A helix with exposed leucines and isoleucines poses a particular chemical problem: a binder must cover greasy side chains while accommodating the histidine, serines and charged residues around them. Such a helix and its neighboring loops and strands formed the site here, on a response regulatory domain-containing protein from Intrasporangiaceae. The binder was an antibody Fv. Every structure was modeled, and every verdict on binding is a prediction from those models, not a measurement.

Target: MTALRSDPTPQGPDVVRVLVVDDVHILRIGLASLFSLEGDLELCGAAESGEQAVEVARRTHPDVVLMDIRMPGIGGVEATRRILQDLPTTQVVVLTGEPSVQGRRAALEAGAAAYIVKDAVPSTVLDAVRGVGRGRQPGIPR

Starting Fv: VH: DVQLQESGPGLVKPSQSLSLTCSVTGYSIKNIPLLNWIRQFPGNKLEWMGYIFIDGDTKYNPSLKNRVSITRDTSKNQFFLKLNSVTAEDTARYYCTRVESFYEYWGQGTLVTVSA VL: DIVMTQSQKFMSTSVGDRVSITCKASQNVGKFVAWYQQKPGQSPKLLIYSASKRFTGVPDRFTGSGSGTDFTLTINNMKSEDLADYFCQQQLKTPLTFGAGTKLELK

Backbone model:
């Protein structure tokens, strides 16, 4: 008999692999820097467009994608849809600087696991990534 | 304390390649999400040359017309700049930098003169 | 490429003055502008990021303002140690471009 989710294992924490996606250079680098300080989080890639995010996700197989919604080209909603179609075990957390009811609905319908405003303090972003990533990984209940 | 130090030949002949090393102490470069190379010309104009990201991805200033490459070696804790086919117009002080909202590191810069 | 223009190459000033240095972007860069100070013989140093936020250790006499295309660095109660070159930089997208700089000089 197998649990609905894998049971926690009595091991040290697994590392959550994160892909960050934002078309604004300094914001993308700031997010990357945020994760580089956390021993349980690993930045496995970065992208500056939805198209690049799909390509990088295929190559790196992230646990969590931190996805900006408003970008030129296909944008974050369509990128979310494509990534989850290719990598159904990957989770997407949307970050947006311009929250809207329409945007939230579109992100969730595309399969995003969370929707966060960019103005959130860094700990809110880290906690969301950990929560979403650990829900995908066996053995680390808190 | 984190320190960045540029090194390399101070004099390079035209048409040759310029190669510089950025040595990092006090911090593992595995944890540096992005390192830039920036140069400053006589007359003080600053030019961003490019960066290398933690995943190995690079971006370069198109003004350098594909003459530039940036690499790293995590076992040596070093970053590298190579600039091909140099001319006198490449004479500048070269810096390696990490500049973010919460982190700012600049090397002292190394002067490279391109002269026959 | 986004061009950053500092129209004043030199500014003459006196100790105690209020000095404003301007920077104009060729397109909307939001708030993603940094200001650097560079003294002779030194590396540039970050003063302001996100248009208006002071980097750690920067005295509060330095203030940044603006968004979109027009940005200003203001030095209140100018001190002799503030004589330097000042550069703006857009951080929205690569290539990361700098203004040509503004040099503060004594009258």
């Amino acid at each position: 008999m197998t649990a609905l989710r894998s049971d926690p294992t009595p091991q040290g924490p697994d590392v959550v692999r994160v892909l960050v996606v934002d078309d604004v250079h300094i914001l993308r680098i700031g997010l990357a820097s945020l994760f580089s300080l956390e021993g349980d989080l690993e930045l496995c890639g970065a992208a500056e467009s939805g198209e690049q995010a799909v390509e990088v996700a295929r190559r790196t197989h992230p646990d969590v994608v931190l996805m900006d919604i408003r970008m030129p080209g296909i944008g974050g909603v369509e990128a979310t849809r494509r990534i989850l179609q290719d990598l159904p075990t990957t989770q997407v957390v949307v970050l947006t600087g311009e929250p809207s009811v329409q945007g939230r609905r579109a992100a969730l319908e595309a399969g995003a696991a969370a929707y966060i405003v960019k103005d959130a303090v860094p700990s809110t972003v880290l906690d969301a990534v950990r929560g979403v990533g650990r829900g995908r990984q066996p053995g680390i209940p808190r | 304390d984190v320190q960045l130090q540029e090194s390399g030949p101070g004099l390079v002949k035209p048409s040759q390649s310029l190669s510089l090393t950025c040595s990092v102490t006090g911090y593992s470069i595995k944890n540096i999400p992005l390192l830039n190379w920036i140069r400053q010309f006589p007359g003080n104009k600053l030019e961003w040359m490019g960066y290398i990201f933690i995943d190995g991805d690079t971006k370069y200033n198109p003004s350098l017309k594909n003459r530039v490459s940036i690499t790293r070696d995590t076992s040596k804790n070093q970053f590298f700049l190579k600039l091909n086919s140099v001319t006198a117009e490449d004479t500048a002080r070269y810096y390696c930098t990490r500049v973010e909202s919460f982190y700012e590191y600049w090397g002292q810069g190394t002067l490279v003169t391109v002269s026959a | 490429d986004i061009v950053m223009t500092q129209s004043q190459k030199f500014m003459s000033t006196s100790v105690g003055d209020r000095v404003s240095i301007t920077c104009k972007a060729s397109q909307n860069v939001g708030k993603f502008v940094a200001w650097y100070q560079q003294k002779p013989g030194q590396s540039p140093k970050l003063l302001i990021y996100s248009a208006s936020k002071r980097f750690t250790g920067v005295p509060d006499r330095f203030t940044g303002s603006g968004s979109g295309t027009d940005f200003t660095l203001t030095i209140n109660n100018m001190k002799s140690e503030d004589l330097a070159d000042y550069f703006c930089q857009q951080q929205l997208k690569t290539p990361l471009t700098f203004g040509a700089g503004t040099k503060l000089e004594l009258k």

Binder residues are marked HC (heavy chain) or LC (light chain), numbered sequentially along each chain; unmarked residues belong to the target. Initially, the LC loops lay against V24 through L27, while the HC loops reached from H25 along the helix to L37 and across to L43, A46 and E48. Each design was compared with its parent, the best sequence up to that point.

LC L92I came out ahead in the prediction and became the parent. In CDR-L3, both leucine and isoleucine rested against V24 and made a backbone hydrogen bond with H25. The unchanged contacts do not explain the gain, though beta branching may have suited the local backbone.

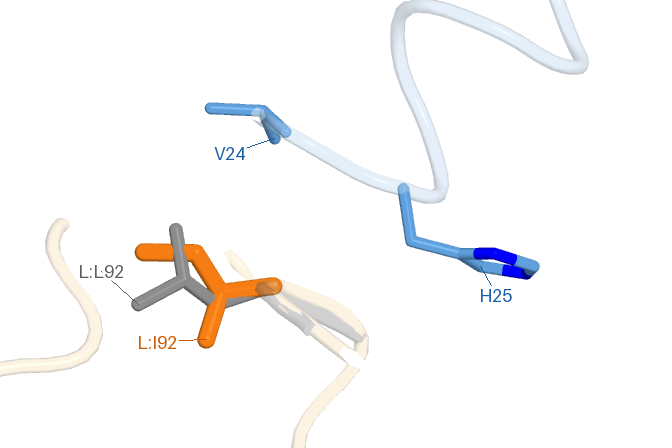
LC L92I beside target V24 and H25, with the old side chain gray, the new one orange and target residues blue. Only one of the repeated predictions is pictured each time, with dashes for its possible hydrogen bonds; a bond that most other predictions lack is treated as absent in the text.

HC F53I+E100V was predicted to bind more weakly. HC F53 in CDR-H2 had covered I29, A32, L43 and A46, whereas isoleucine only grazed A46. In CDR-H3, valine gave up the glutamate's contact with I29 and hydrogen bond to S33. The pose shifted, HC R98 also lost its bond to S33, and new contacts from other CDR-H3 residues apparently could not compensate.

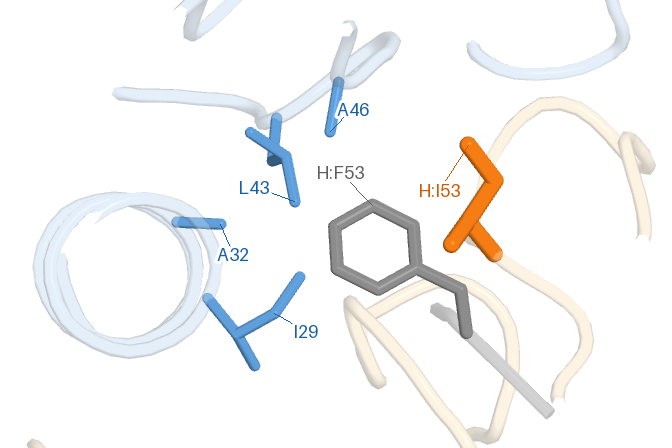
HC F53I with target I29, A32, L43 and A46.

With HC N31D, predicted affinity was lower. The CDR-H1 asparagine had made a backbone hydrogen bond to S36, but aspartate scarcely reached that serine. A new charge may have disturbed the loop's placement, showing how a side chain can affect a backbone contact.

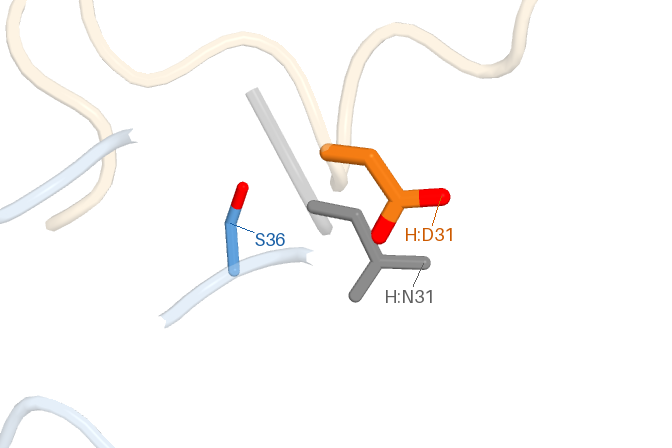
HC N31D next to target S36.

HC D55Y+D57N fell far behind in the prediction. In CDR-H2, HC D55 had only brushed C44, G45 and A46, and HC D57 had no lasting contact. The design could not be placed reliably on the target, so crowding by the tyrosine and the loss of negative charge remain guesses.

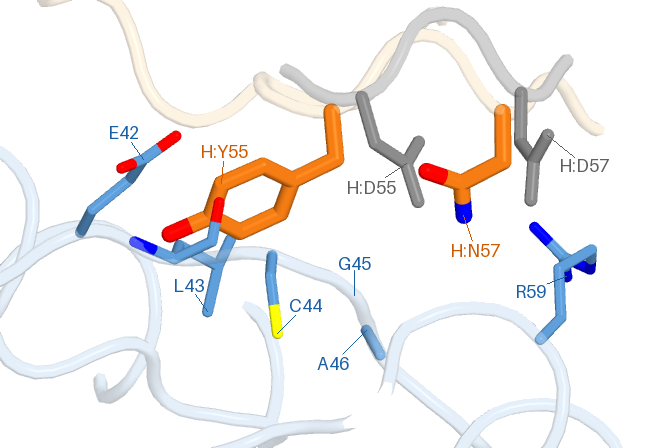
HC D55Y+D57N laid onto the parent's pose, near target E42, L43, C44, G45, A46 and R59.

LC F32W+I92L left predicted affinity about level, and the parent stayed. Tryptophan in CDR-L1 covered V24, I26 and L27 as phenylalanine had, while leucine kept the contacts with V24 and H25. Since leucine undid the earlier gain, the larger ring may have made up the difference.

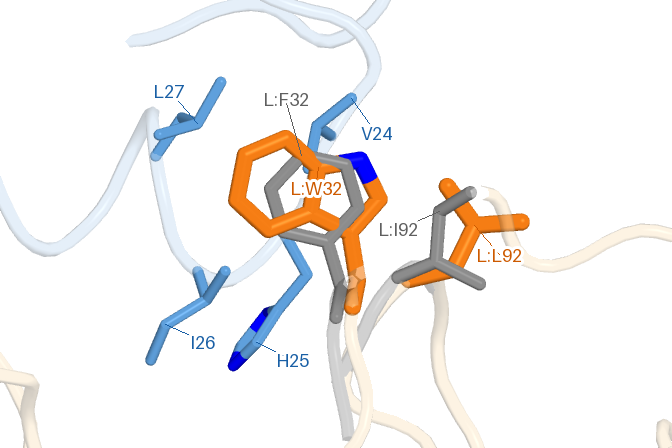
LC F32W+I92L against target V24, H25, I26 and L27.

HC R98Y together with LC I92L was predicted to bind less tightly. Tyrosine in CDR-H3 found no stable partner in place of the arginine's hydrogen bond to S33, and HC E100 slipped off I29. LC 92 kept its contacts, but the return to leucine could itself account for some or all of the decline.

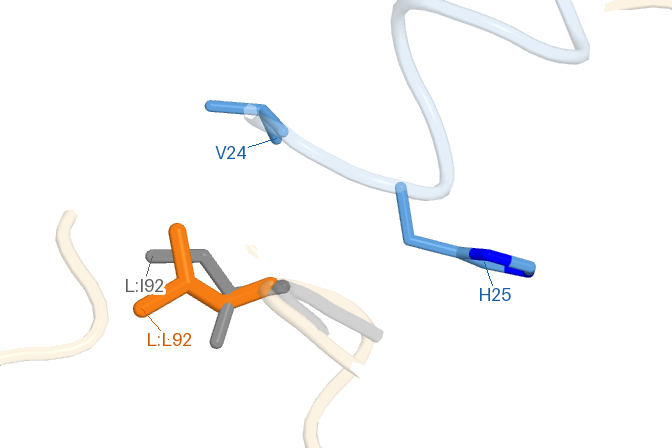
LC I92L at target V24 and H25.

For HC Y51R+LC I92Y, predicted affinity was far lower. HC Y51 in CDR-H2 had lain against H25, and LC I92 against neighboring V24. No dependable pose emerged. Trading a ring for a positive charge beside histidine could be costly, as could extra bulk at LC 92, but the two cannot be separated.

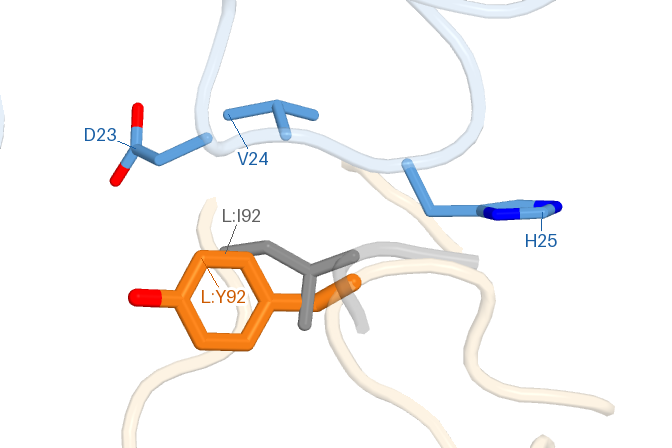
LC I92Y laid onto the parent's pose, near target D23, V24 and H25.

HC D57E+LC I92F came out behind in the prediction. Neither acid at HC 57 engaged the target steadily, and phenylalanine preserved the V24 contact and the backbone bond with H25. The contacts leave the loss unexplained.

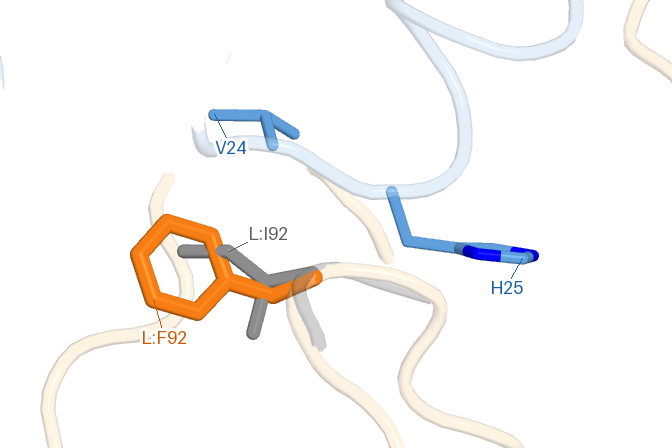
LC I92F alongside target V24 and H25.

HC F53S lowered predicted affinity. Serine lost the ring's hold on I29, A32, L43 and A46. CDR-H3 also changed partners: HC R98 and HC E100 let go of S33, while HC V99 met I29, HC S101 bonded to S33 through the backbone and HC F102 met I26. As a lone substitution, this suggested that the patch needed a substantial nonpolar cover.

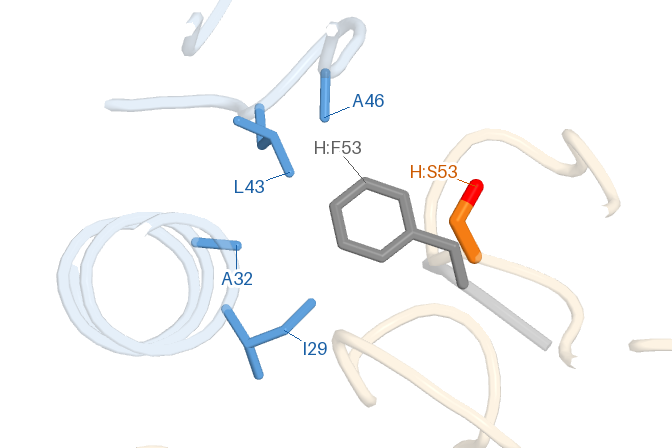
HC F53S facing target I29, A32, L43 and A46.

HC V99T+S101F was predicted to bind more tightly, and both substitutions were carried forward. HC V99 had only skimmed I26, and HC S101 had no regular partner. In a shifted pose, threonine sat against I29, while phenylalanine covered S33, L34 and L37 and made a backbone hydrogen bond to S33. HC F102 settled onto I26 and L27. Burying these aliphatic side chains plausibly outweighed the lost bonds from HC R98 and HC E100 to S33 and the latter's contact with I29, although neither substitution was tested alone.

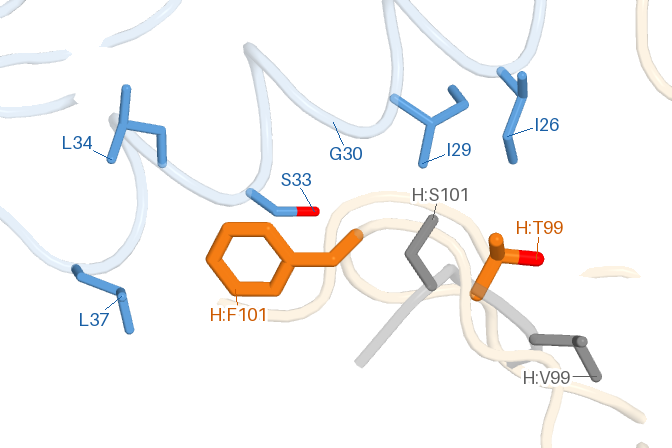
HC V99T+S101F, with the old binder laid onto the new pose, near target I26, I29, G30, S33, L34 and L37.

Predicted affinity dropped with HC F102R. The CDR-H3 ring had covered I26 and L27, a greasy surface offering little to a charged group, and arginine found no steady contact. The pose moved, taking HC T99 off I29 and HC F101 off S33. New contacts from HC Y27 to L37 and HC E100 to I29 seemed a poor exchange.

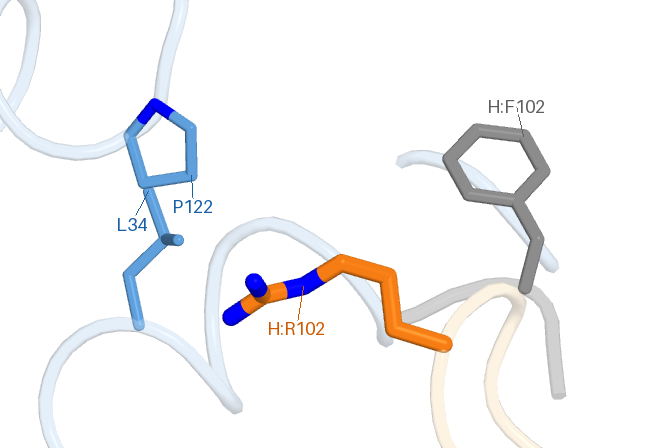
HC F102R, with the old binder laid onto the new pose, near target L34 and P122.

HC L34A+LC F32Y came out ahead in the prediction and replaced the parent. Alanine in CDR-H1 largely withdrew from I29, which leucine had touched, while tyrosine kept the aromatic cover over V24, I26 and L27. The contacts offer no clear reason for the gain. A smaller residue might have eased crowding near HC T99, which also met I29, but either substitution could have been responsible.

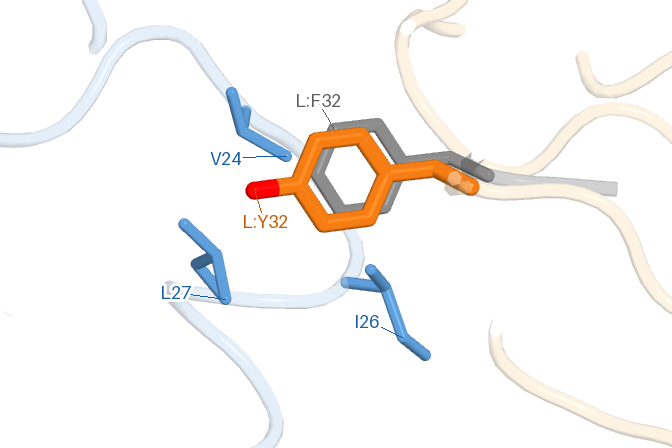
LC F32Y over target V24, I26 and L27.

HC T99F+LC L96Q was predicted to bind much more weakly. Glutamine in CDR-L3 kept the leucine's contact with H25 and added a hydrogen bond to it, but phenylalanine hardly reached I29, where threonine had rested. HC F101 left S33 and L34 and met I26, suggesting that the added bulk had displaced CDR-H3. New bonds from HC N31 to S36 and HC E100 to S33 did not rescue the design.

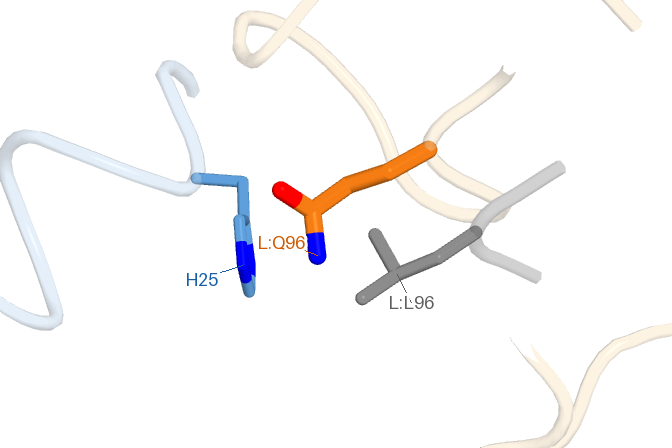
LC L96Q beside target H25.

HC F53Y+F101L also finished far behind in the prediction. Tyrosine retained I29, A32 and A46, reached L43 and hydrogen-bonded to the backbone of R28. Leucine held on to S33, backbone bond included, but no longer covered L34 and L37. That uncovered surface is the likelier cause, though a cost from burying the tyrosine hydroxyl cannot be excluded.

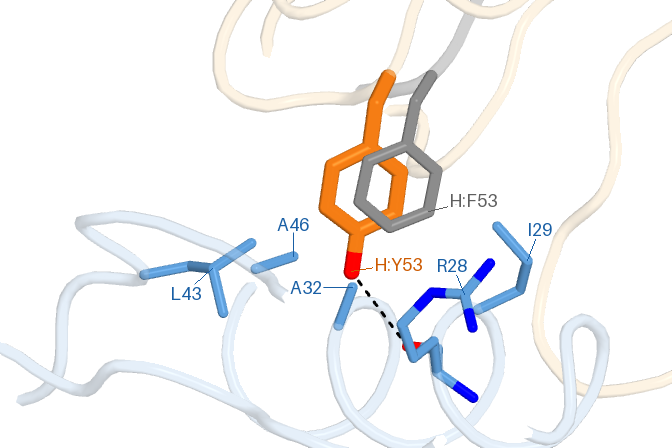
HC F53Y among target R28, I29, A32, L43 and A46.

Predicted affinity was much lower for HC F53V+LC L96N. Valine made only glancing contact with I29, where the ring had spanned I29, A32 and A46. Asparagine stayed against H25 and added a hydrogen bond. The loss fits the earlier results of shrinking HC 53, but the amide may have contributed, since a polar group pays to shed its water.

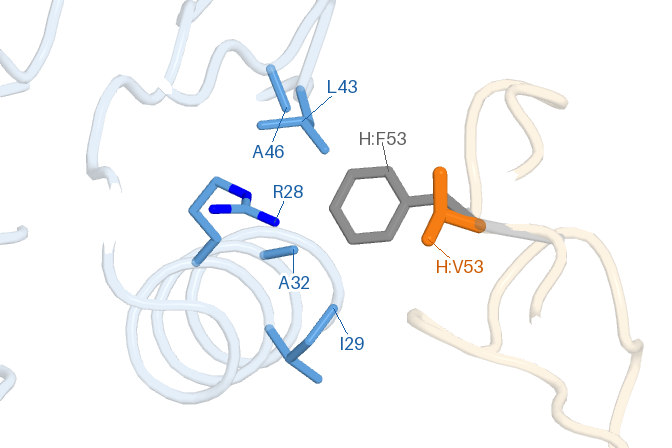
HC F53V with target R28, I29, A32, L43 and A46.

LC Y32W+Q91L made no appreciable difference to predicted affinity and was not kept. Tryptophan covered V24, I26 and L27 just as tyrosine had. In CDR-L3, leucine preserved the glutamine's contact with I26 and their backbone-to-backbone hydrogen bond, which needs no side-chain amide.

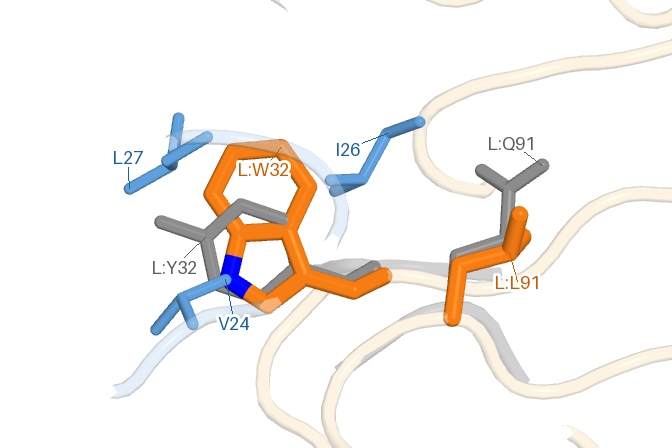
LC Y32W+Q91L against target V24, I26 and L27.

The best design overall carried HC L34A+V99T+S101F and LC F32Y+L92I, and was predicted to bind far more tightly than the starting Fv.

Its sequence: VH: DVQLQESGPGLVKPSQSLSLTCSVTGYSIKNIPALNWIRQFPGNKLEWMGYIFIDGDTKYNPSLKNRVSITRDTSKNQFFLKLNSVTAEDTARYYCTRTEFFYEYWGQGTLVTVSA VL: DIVMTQSQKFMSTSVGDRVSITCKASQNVGKYVAWYQQKPGQSPKLLIYSASKRFTGVPDRFTGSGSGTDFTLTINNMKSEDLADYFCQQQIKTPLTFGAGTKLELK

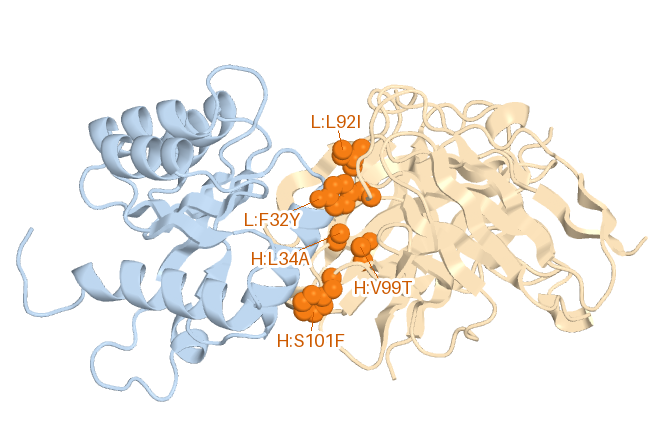
The whole final complex, with the target pale blue, the binder pale orange and side chains that differ from the start as orange spheres.

For this target, the predictions favored aromatic cover over the exposed aliphatic residues: phenylalanine at HC 53 for I29, A32 and A46, at HC 101 for S33, L34 and L37, and at HC 102 for I26 and L27. LC 32 accommodated phenylalanine, tyrosine or tryptophan over V24, I26 and L27. Compact residues appeared to suit HC 34 and HC 99, though that evidence came from paired substitutions, and isoleucine was preferred to leucine at LC 92. The best model also kept the backbone bonds from LC 91 and LC 92, the contacts of HC Y51 and LC L96 with H25, and a salt bridge from HC K59 to E48.

The predictions argued against shrinking HC 53 or placing a charged residue at HC 102 or HC 31 and, less directly, against bulk at HC 55, HC 99 or LC 92. Designs that added hydrogen bonds to H25 or R28 while giving up nonpolar contact elsewhere came out far behind, so keeping the helix covered appeared to matter more.